# Refining a nanobody against a Rhodococcus TetR family regulator

The target was a putative TetR family transcriptional regulator from Rhodococcus. The site was a mostly helical surface near the start of the chain, where a hydrophobic patch lay beside several charged residues.

Target sequence: MSSGEASILTAAKALFAERGYASTTIKDIAVAAGYSPALVMKIYGSKARLYSAAIPSAPPMDEDPNADATGNIGCQLVEKLVARRESDETDPWAMLAVHVHEAPDPDAARAEIKERYVHGIARRIGDTEPGLVRSQVVVSLLLGLATGMRTLELLGEDSLSSKDLIRRYGSLIQTVVDEIEPVSEHESDISGTVEE

Starting binder, a nanobody of 121 residues: EVQLVESGGGLVQPGGSLRLSCAASGRISGVFLFGWFRQAPGKGRELVASIIRRAGVQYYPDSVEGRFTISRDNAKRMVYLQMNSLRAEDTAVYYCAAIEYGGDLDNAAYWGQGTQVTVSS

All structures and binding effects described here were computed, not measured.

In the starting model, the binder's Phe32 in CDR1, Ile52 in CDR2 and Leu105 in CDR3 covered the patch formed by target Leu15, Val31 and Ala32. Around it, binder Arg53, Arg54 and Asp104 made salt bridges, while Tyr101 and the Gly102 backbone supplied hydrogen bonds. Each step applied one or more replacements to the working design, the best design up to that point, and was judged against it.

## Step 1: I52F, R54L, G103A and D104Y

Carrying I52F, R54L, G103A and D104Y, the binder was predicted to attach far less firmly. In CDR2, Ile52 had rested on target Leu15 and Ala32, and Arg54 had paired with target Glu18 and Asp88. In CDR3, Gly103 had grazed the surface and Asp104 had paired with target Lys27.

The variant could not be placed reliably and was dropped. Removing charged partners may have hurt, but no single replacement could be blamed.

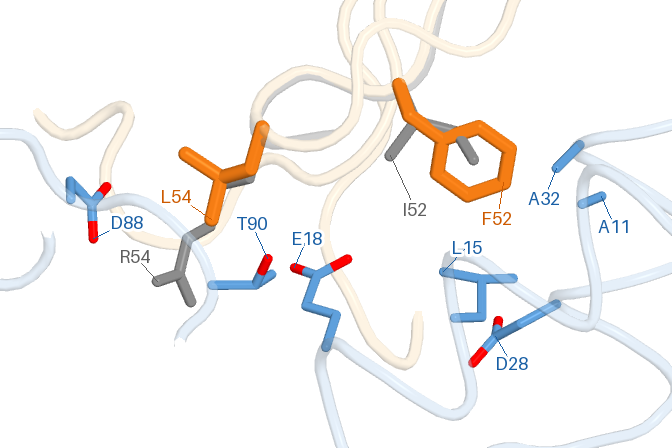
R54L and I52F laid onto the earlier pose, with old side chains in gray, new ones in orange, and target residues including Leu15, Glu18, Ala32 and Asp88 in blue. Here and below, any dashes link polar atoms that lie close in one sampled model; the text goes by what most predictions agree on, which may be fewer bonds.

## Step 2: F32L, R54K, Y59P and L105F

For F32L, R54K, Y59P and L105F, the model indicated impaired binding. Binder Phe32 and Leu105 had shared target Val31, Arg54 had made salt bridges, and Tyr59 had lain against target Ala33 and Gly34. Proline can distort a backbone, but without a trustworthy pose the cause stayed open. The starting design was retained.

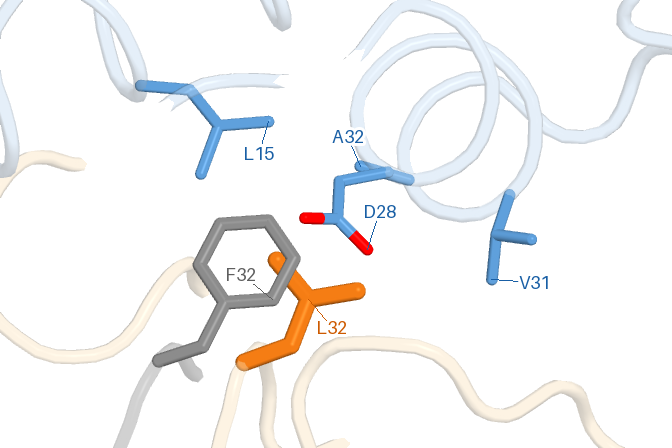
F32L beside target Leu15, Asp28, Val31 and Ala32.

## Step 3: A55S, L105H, A108P and A109N

With A55S, L105H, A108P and A109N, predicted affinity fell sharply. Of these binder positions, only Leu105 had been seated on the target, at Val31. Ala55 had brushed target Ala14, and Ala108 and Ala109 had made no lasting contact. No dependable complex emerged, so lost packing and a reshaped CDR3 were only possibilities. None of the replacements was kept.

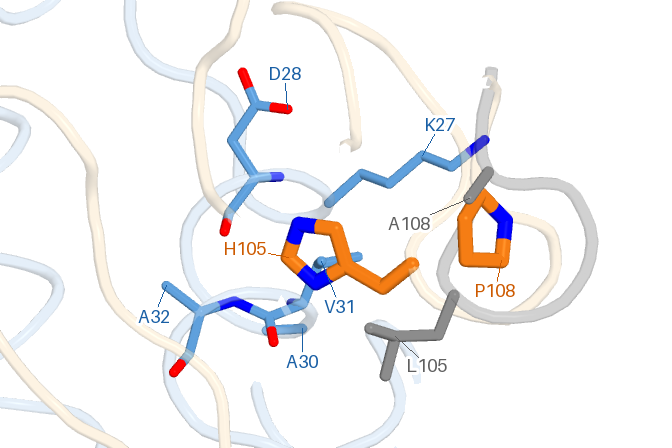
L105H and A108P laid onto the earlier pose, with target Lys27, Asp28 and Val31.

## Step 4: L33V

L33V made the binder bind far worse in the prediction, and it was discarded. Leu33, in CDR1, had only skimmed target Val31 and Ala32, and the variant had no reliable pose. Such light contact did not explain so large a loss, although the shorter, β-branched valine may have supported the binding loops poorly.

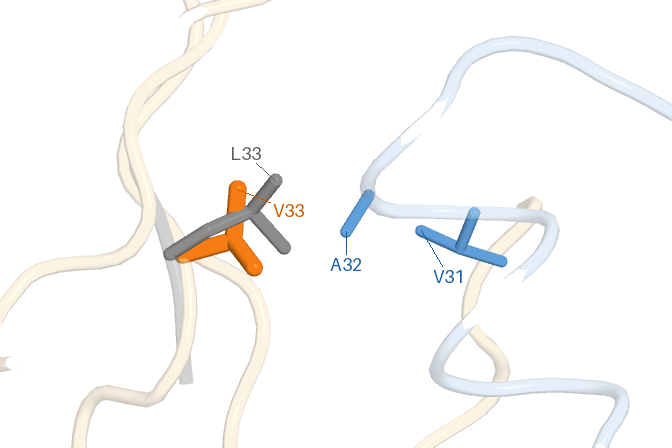
L33V laid onto the earlier pose near target Val31 and Ala32.

## Step 5: Y59L

After Y59L, computed binding improved relative to the working design. In CDR2, the tyrosine had lain on target Ala33 and Gly34, whereas leucine nestled against Ser7, Thr10, Ala11 and Ala32. A compact aliphatic side chain seemed to fit these small helical residues better than a broad ring.

Other contacts shifted too. Binder Ser50 gained a hydrogen bond to the backbone of target Ala32, binder Val57 reached target Ala14, and framework Asp62 bonded to target Ser3. Binder Ile52 left target Ala32, and Arg53 and Arg54 lost their salt bridges to target Asp88. Y59L was carried forward.

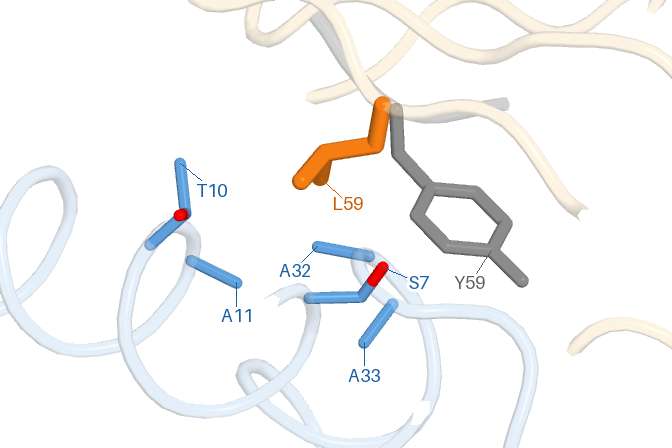
Y59L, with the old binder laid onto the new pose, beside target Ser7, Thr10, Ala11, Ala32 and Ala33.

## Step 6: F32K

Carrying F32K, the binder was expected to hold the target far less firmly. Its Phe32 had covered target Leu15, Asp28 and Val31, and the lysine variant found no convincing placement. Despite the nearby aspartate, this largely nonpolar spot probably suited a ring better than a charge. Phenylalanine stayed.

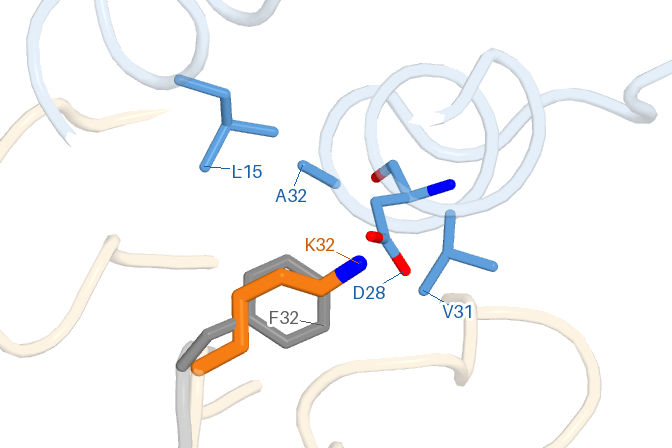
F32K laid onto the earlier pose among target Leu15, Asp28, Val31 and Ala32.

## Step 7: S50N

For S50N, the model returned improved binding. Ser50, in CDR2, had hydrogen-bonded to the backbone of target Ala32, and asparagine bonded to the backbone of Val31 as well. Its longer amide side chain probably reached these exposed backbone groups more easily. S50N joined Y59L in the working design.

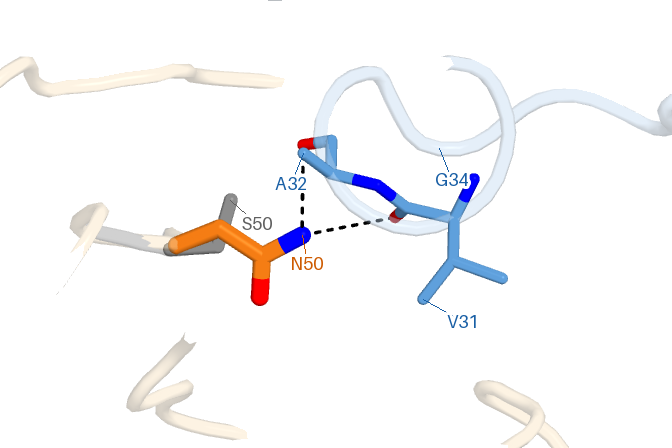
S50N, with the old binder laid onto the new pose, near target Val31, Ala32 and Gly34.

## Step 8: F32S, L33I, R53K and G102R

With F32S, L33I, R53K and G102R, modelled affinity dropped steeply. In the working design, Phe32 and Leu33 both lay on the hydrophobic patch, Arg53 again paired with target Asp88, and the Gly102 backbone bonded to target Lys27 and Asp28.

The variant yielded no credible pose and was set aside. Lost CDR1 packing or crowding at position 102 could have contributed, but the effects could not be separated.

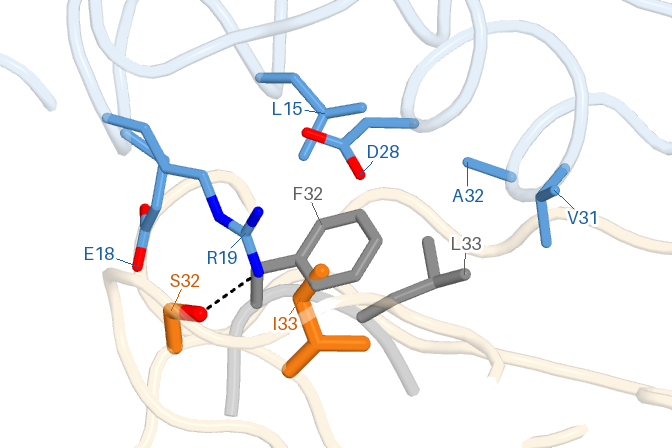
F32S and L33I with target residues including Leu15, Asp28, Val31 and Ala32.

## Step 9: D104Q

D104Q left the binder with far worse predicted binding. Asp104, in CDR3, had both leaned on target Lys27 and formed a salt bridge with it. Neutral glutamine preserved the packing but lost the bridge, which suggested that the negative charge was what mattered. Aspartate was retained.

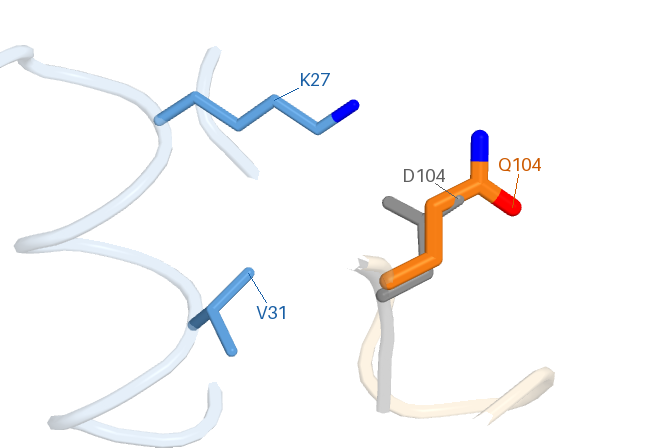
D104Q beside target Lys27 and Val31.

## Step 10: I52L

After I52L, computed binding persisted essentially unchanged. Binder Ile52 had touched target Leu15 and Ala32, while leucine kept only Leu15. The Ala32 contact therefore looked dispensable at this position. With no clear gain, the working design kept isoleucine.

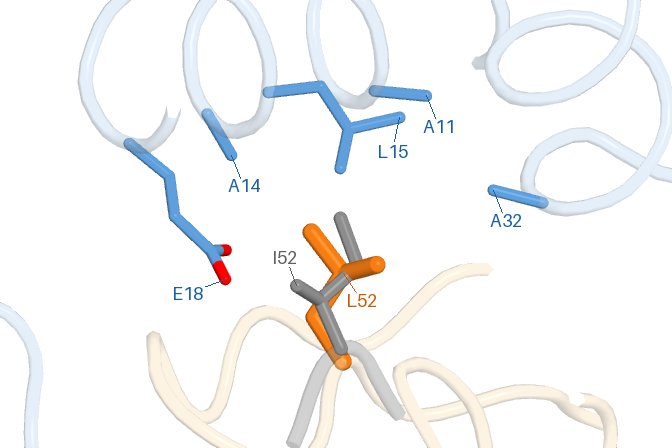
I52L among target Ala11, Ala14, Leu15, Glu18 and Ala32.

## Step 11: L33F, A55G, L59D and G103L

Carrying L33F, A55G, L59D and G103L, the binder was modelled as attaching far more weakly. Its Leu33 had covered target Val31 and Ala32, and its Leu59 had sat among Ser7, Thr10, Ala11 and Ala32. Binder Ala55 and Gly103 had made only glancing contact.

Charge at position 59 or bulk at 33 and 103 may have been unwelcome, but there was no reliable structure to check. The set was rejected.

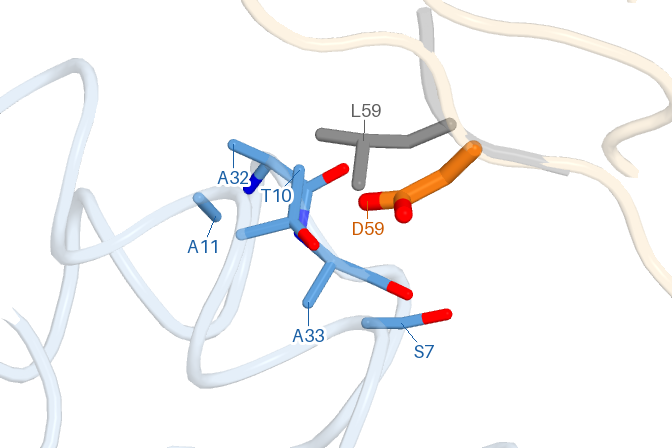
L59D laid onto the earlier pose near target Ser7, Thr10, Ala11 and Ala32.

## Step 12: L33E

For L33E, the model reported severely impaired binding and no settled pose. Glutamate put a charge where binder Leu33 had met nonpolar target Val31 and Ala32. Since valine had also fared badly, the position appeared to need leucine's shape as well as its hydrophobicity. Leucine stayed.

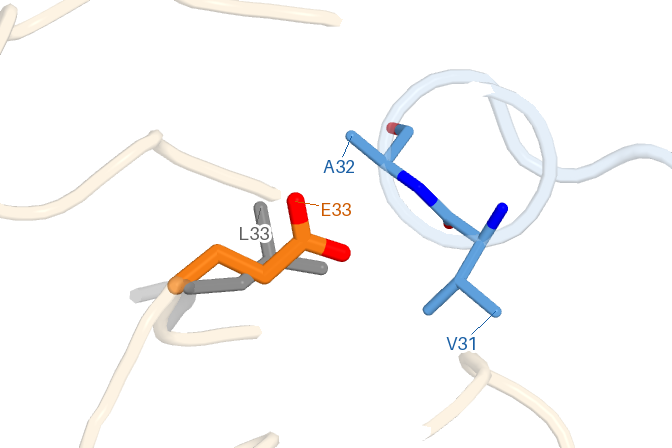
L33E laid onto the earlier pose beside target Val31 and Ala32.

## Step 13: Y101N

With Y101N, expected affinity fell a long way. Tyr101, in CDR3, had hydrogen-bonded to target Glu18 and rested against Arg19. The variant could not be positioned with confidence and was dropped. Asparagine can form hydrogen bonds, but it probably lacked the ring's reach and packing surface.

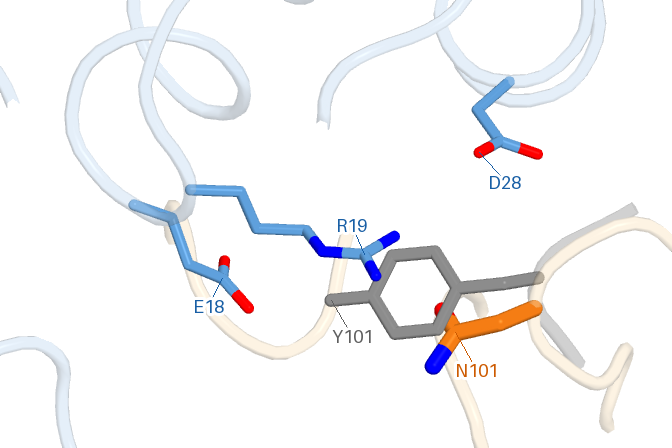
Y101N laid onto the earlier pose near target Glu18, Arg19 and Asp28.

## Step 14: N50S, L59Y, G103R and L105P

Together, N50S, L59Y, G103R and L105P made predicted binding far worse. The first two undid the earlier gains in CDR2. In CDR3, arginine replaced a glycine close to target Lys27, and proline replaced a leucine lying on target Val31 and Gly34. Repulsion and loop strain may have added to the loss, though no secure pose showed this. Nothing was kept.

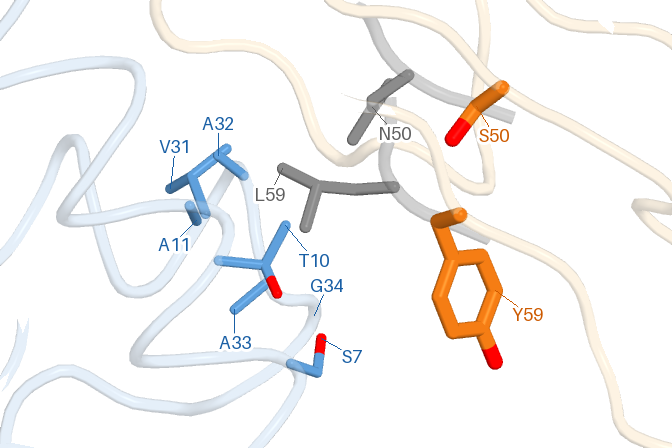
L59Y and N50S with target residues including Ser7, Thr10, Val31 and Ala32.

## Step 15: F32Y, I52L, R54H and A108K

After F32Y, I52L, R54H and A108K, computed binding improved. Binder Tyr32 still lay against target Leu15 and Asp28, and it gave up Val31 while gaining a hydrogen bond to the Asp28 backbone. Binder Leu52 held target Leu15 but not Ala32. His54 kept the arginine's packing against target Glu18, shedding both a salt bridge to Asp88 and a close approach to the like-charged Arg150. Binder Lys108, like the alanine before it, made no stable contact, and Leu105 came off target Val31.

The new hydrogen bond and reduced repulsion were plausible contributors. However, only I52L had been tried alone, with little effect, so no replacement could claim the gain. All four entered the working design.

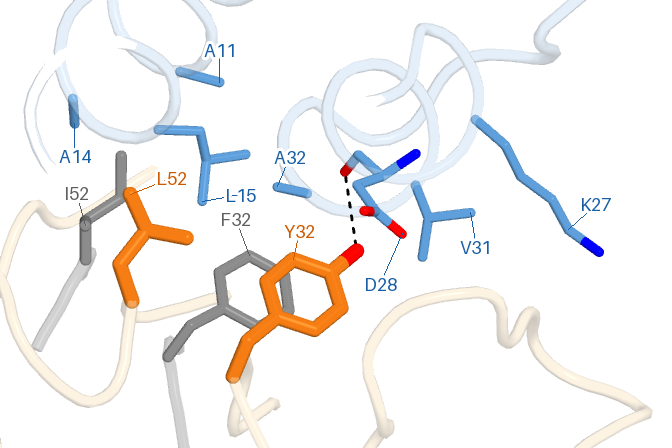
F32Y and I52L with target residues including Leu15, Asp28, Val31 and Ala32.

## Step 16: Y32N

Carrying Y32N, the binder was predicted to attach less firmly. Asparagine only grazed target Leu15 and Asp28, losing the tyrosine's packing and its backbone hydrogen bond. A polar group apparently helped little without a ring to carry it to the surface. Tyrosine was retained.

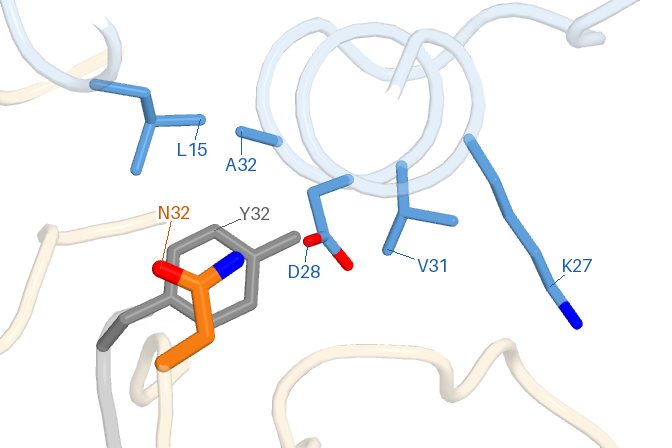
Y32N near target Leu15, Lys27, Asp28 and Val31.

## Step 17: Y101H

For Y101H, the model showed roughly unaltered binding. Binder His101 stayed against target Arg19 and traded the hydrogen bond to Glu18 for bonds to Arg19 and Asp28. Set beside Y101N, this suggested that a polar ring mattered more than its exact bonding partner. The working design kept tyrosine.

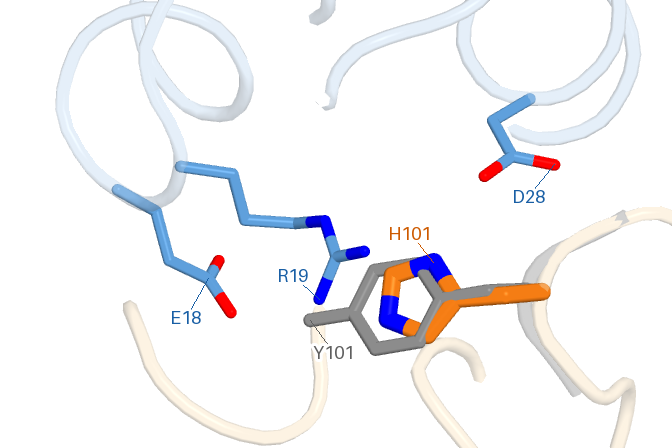
Y101H beside target Glu18, Arg19 and Asp28.

## Step 18: Y32S

With Y32S, predicted affinity fell. Serine scarcely reached target Leu15 and lost the tyrosine's contacts with Asp28. As with asparagine, a small polar side chain seemed unable to fill the ring's place, and the replacement was not kept.

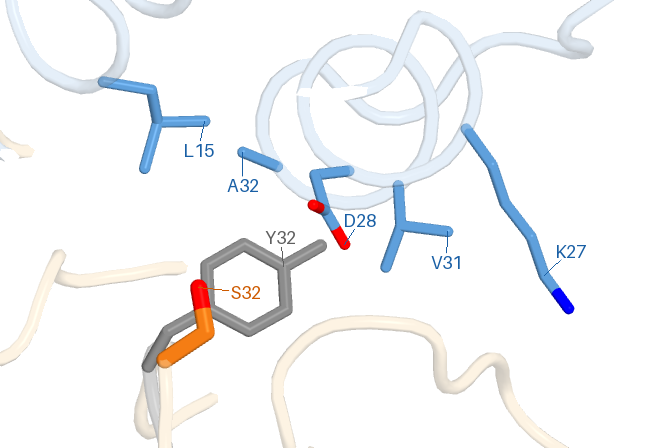
Y32S near target Leu15, Asp28, Val31 and Ala32.

## The resulting design

The best design came from step 15 and carried F32Y, S50N, I52L, R54H, Y59L and A108K. It was predicted to bind far better than the starting nanobody, and its interface was modelled with confidence.

Final sequence: EVQLVESGGGLVQPGGSLRLSCAASGRISGVYLFGWFRQAPGKGRELVANILRHAGVQLYPDSVEGRFTISRDNAKRMVYLQMNSLRAEDTAVYYCAAIEYGGDLDNKAYWGQGTQVTVSS

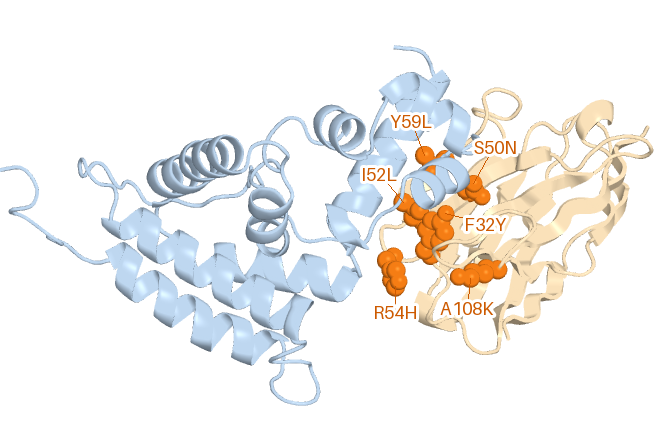
The whole final complex, with the target in pale blue, the binder in pale orange and side chains that differ from the start as orange spheres.

## What the predictions favored

At the hydrophobic patch, the predictions favored an aromatic ring at binder position 32, where tyrosine covered target Leu15 and bonded to the Asp28 backbone. They favored leucine at 33, against target Val31 and Ala32, and accepted isoleucine or leucine at 52. Asparagine was preferred to serine at 50, bonding to the target backbone, and leucine to tyrosine at 59, among the target's small helical residues.

At the charged edge, they favored aspartate at binder position 104, opposite target Lys27, and tyrosine or histidine at 101, against target Arg19. The binder's Gly102 backbone bonded to target Lys27 and Asp28 in both the starting and final designs, although that position was never varied alone. Salt bridges to target Asp88 appeared dispensable.

The clearest things to avoid were lysine or small polar side chains at 32, valine or glutamate at 33, loss of the ring at 101 and loss of the negative charge at 104. Prolines and bulky replacements for the CDR3 glycines appeared only in combinations with poorer predicted binding, so the case against them was less certain.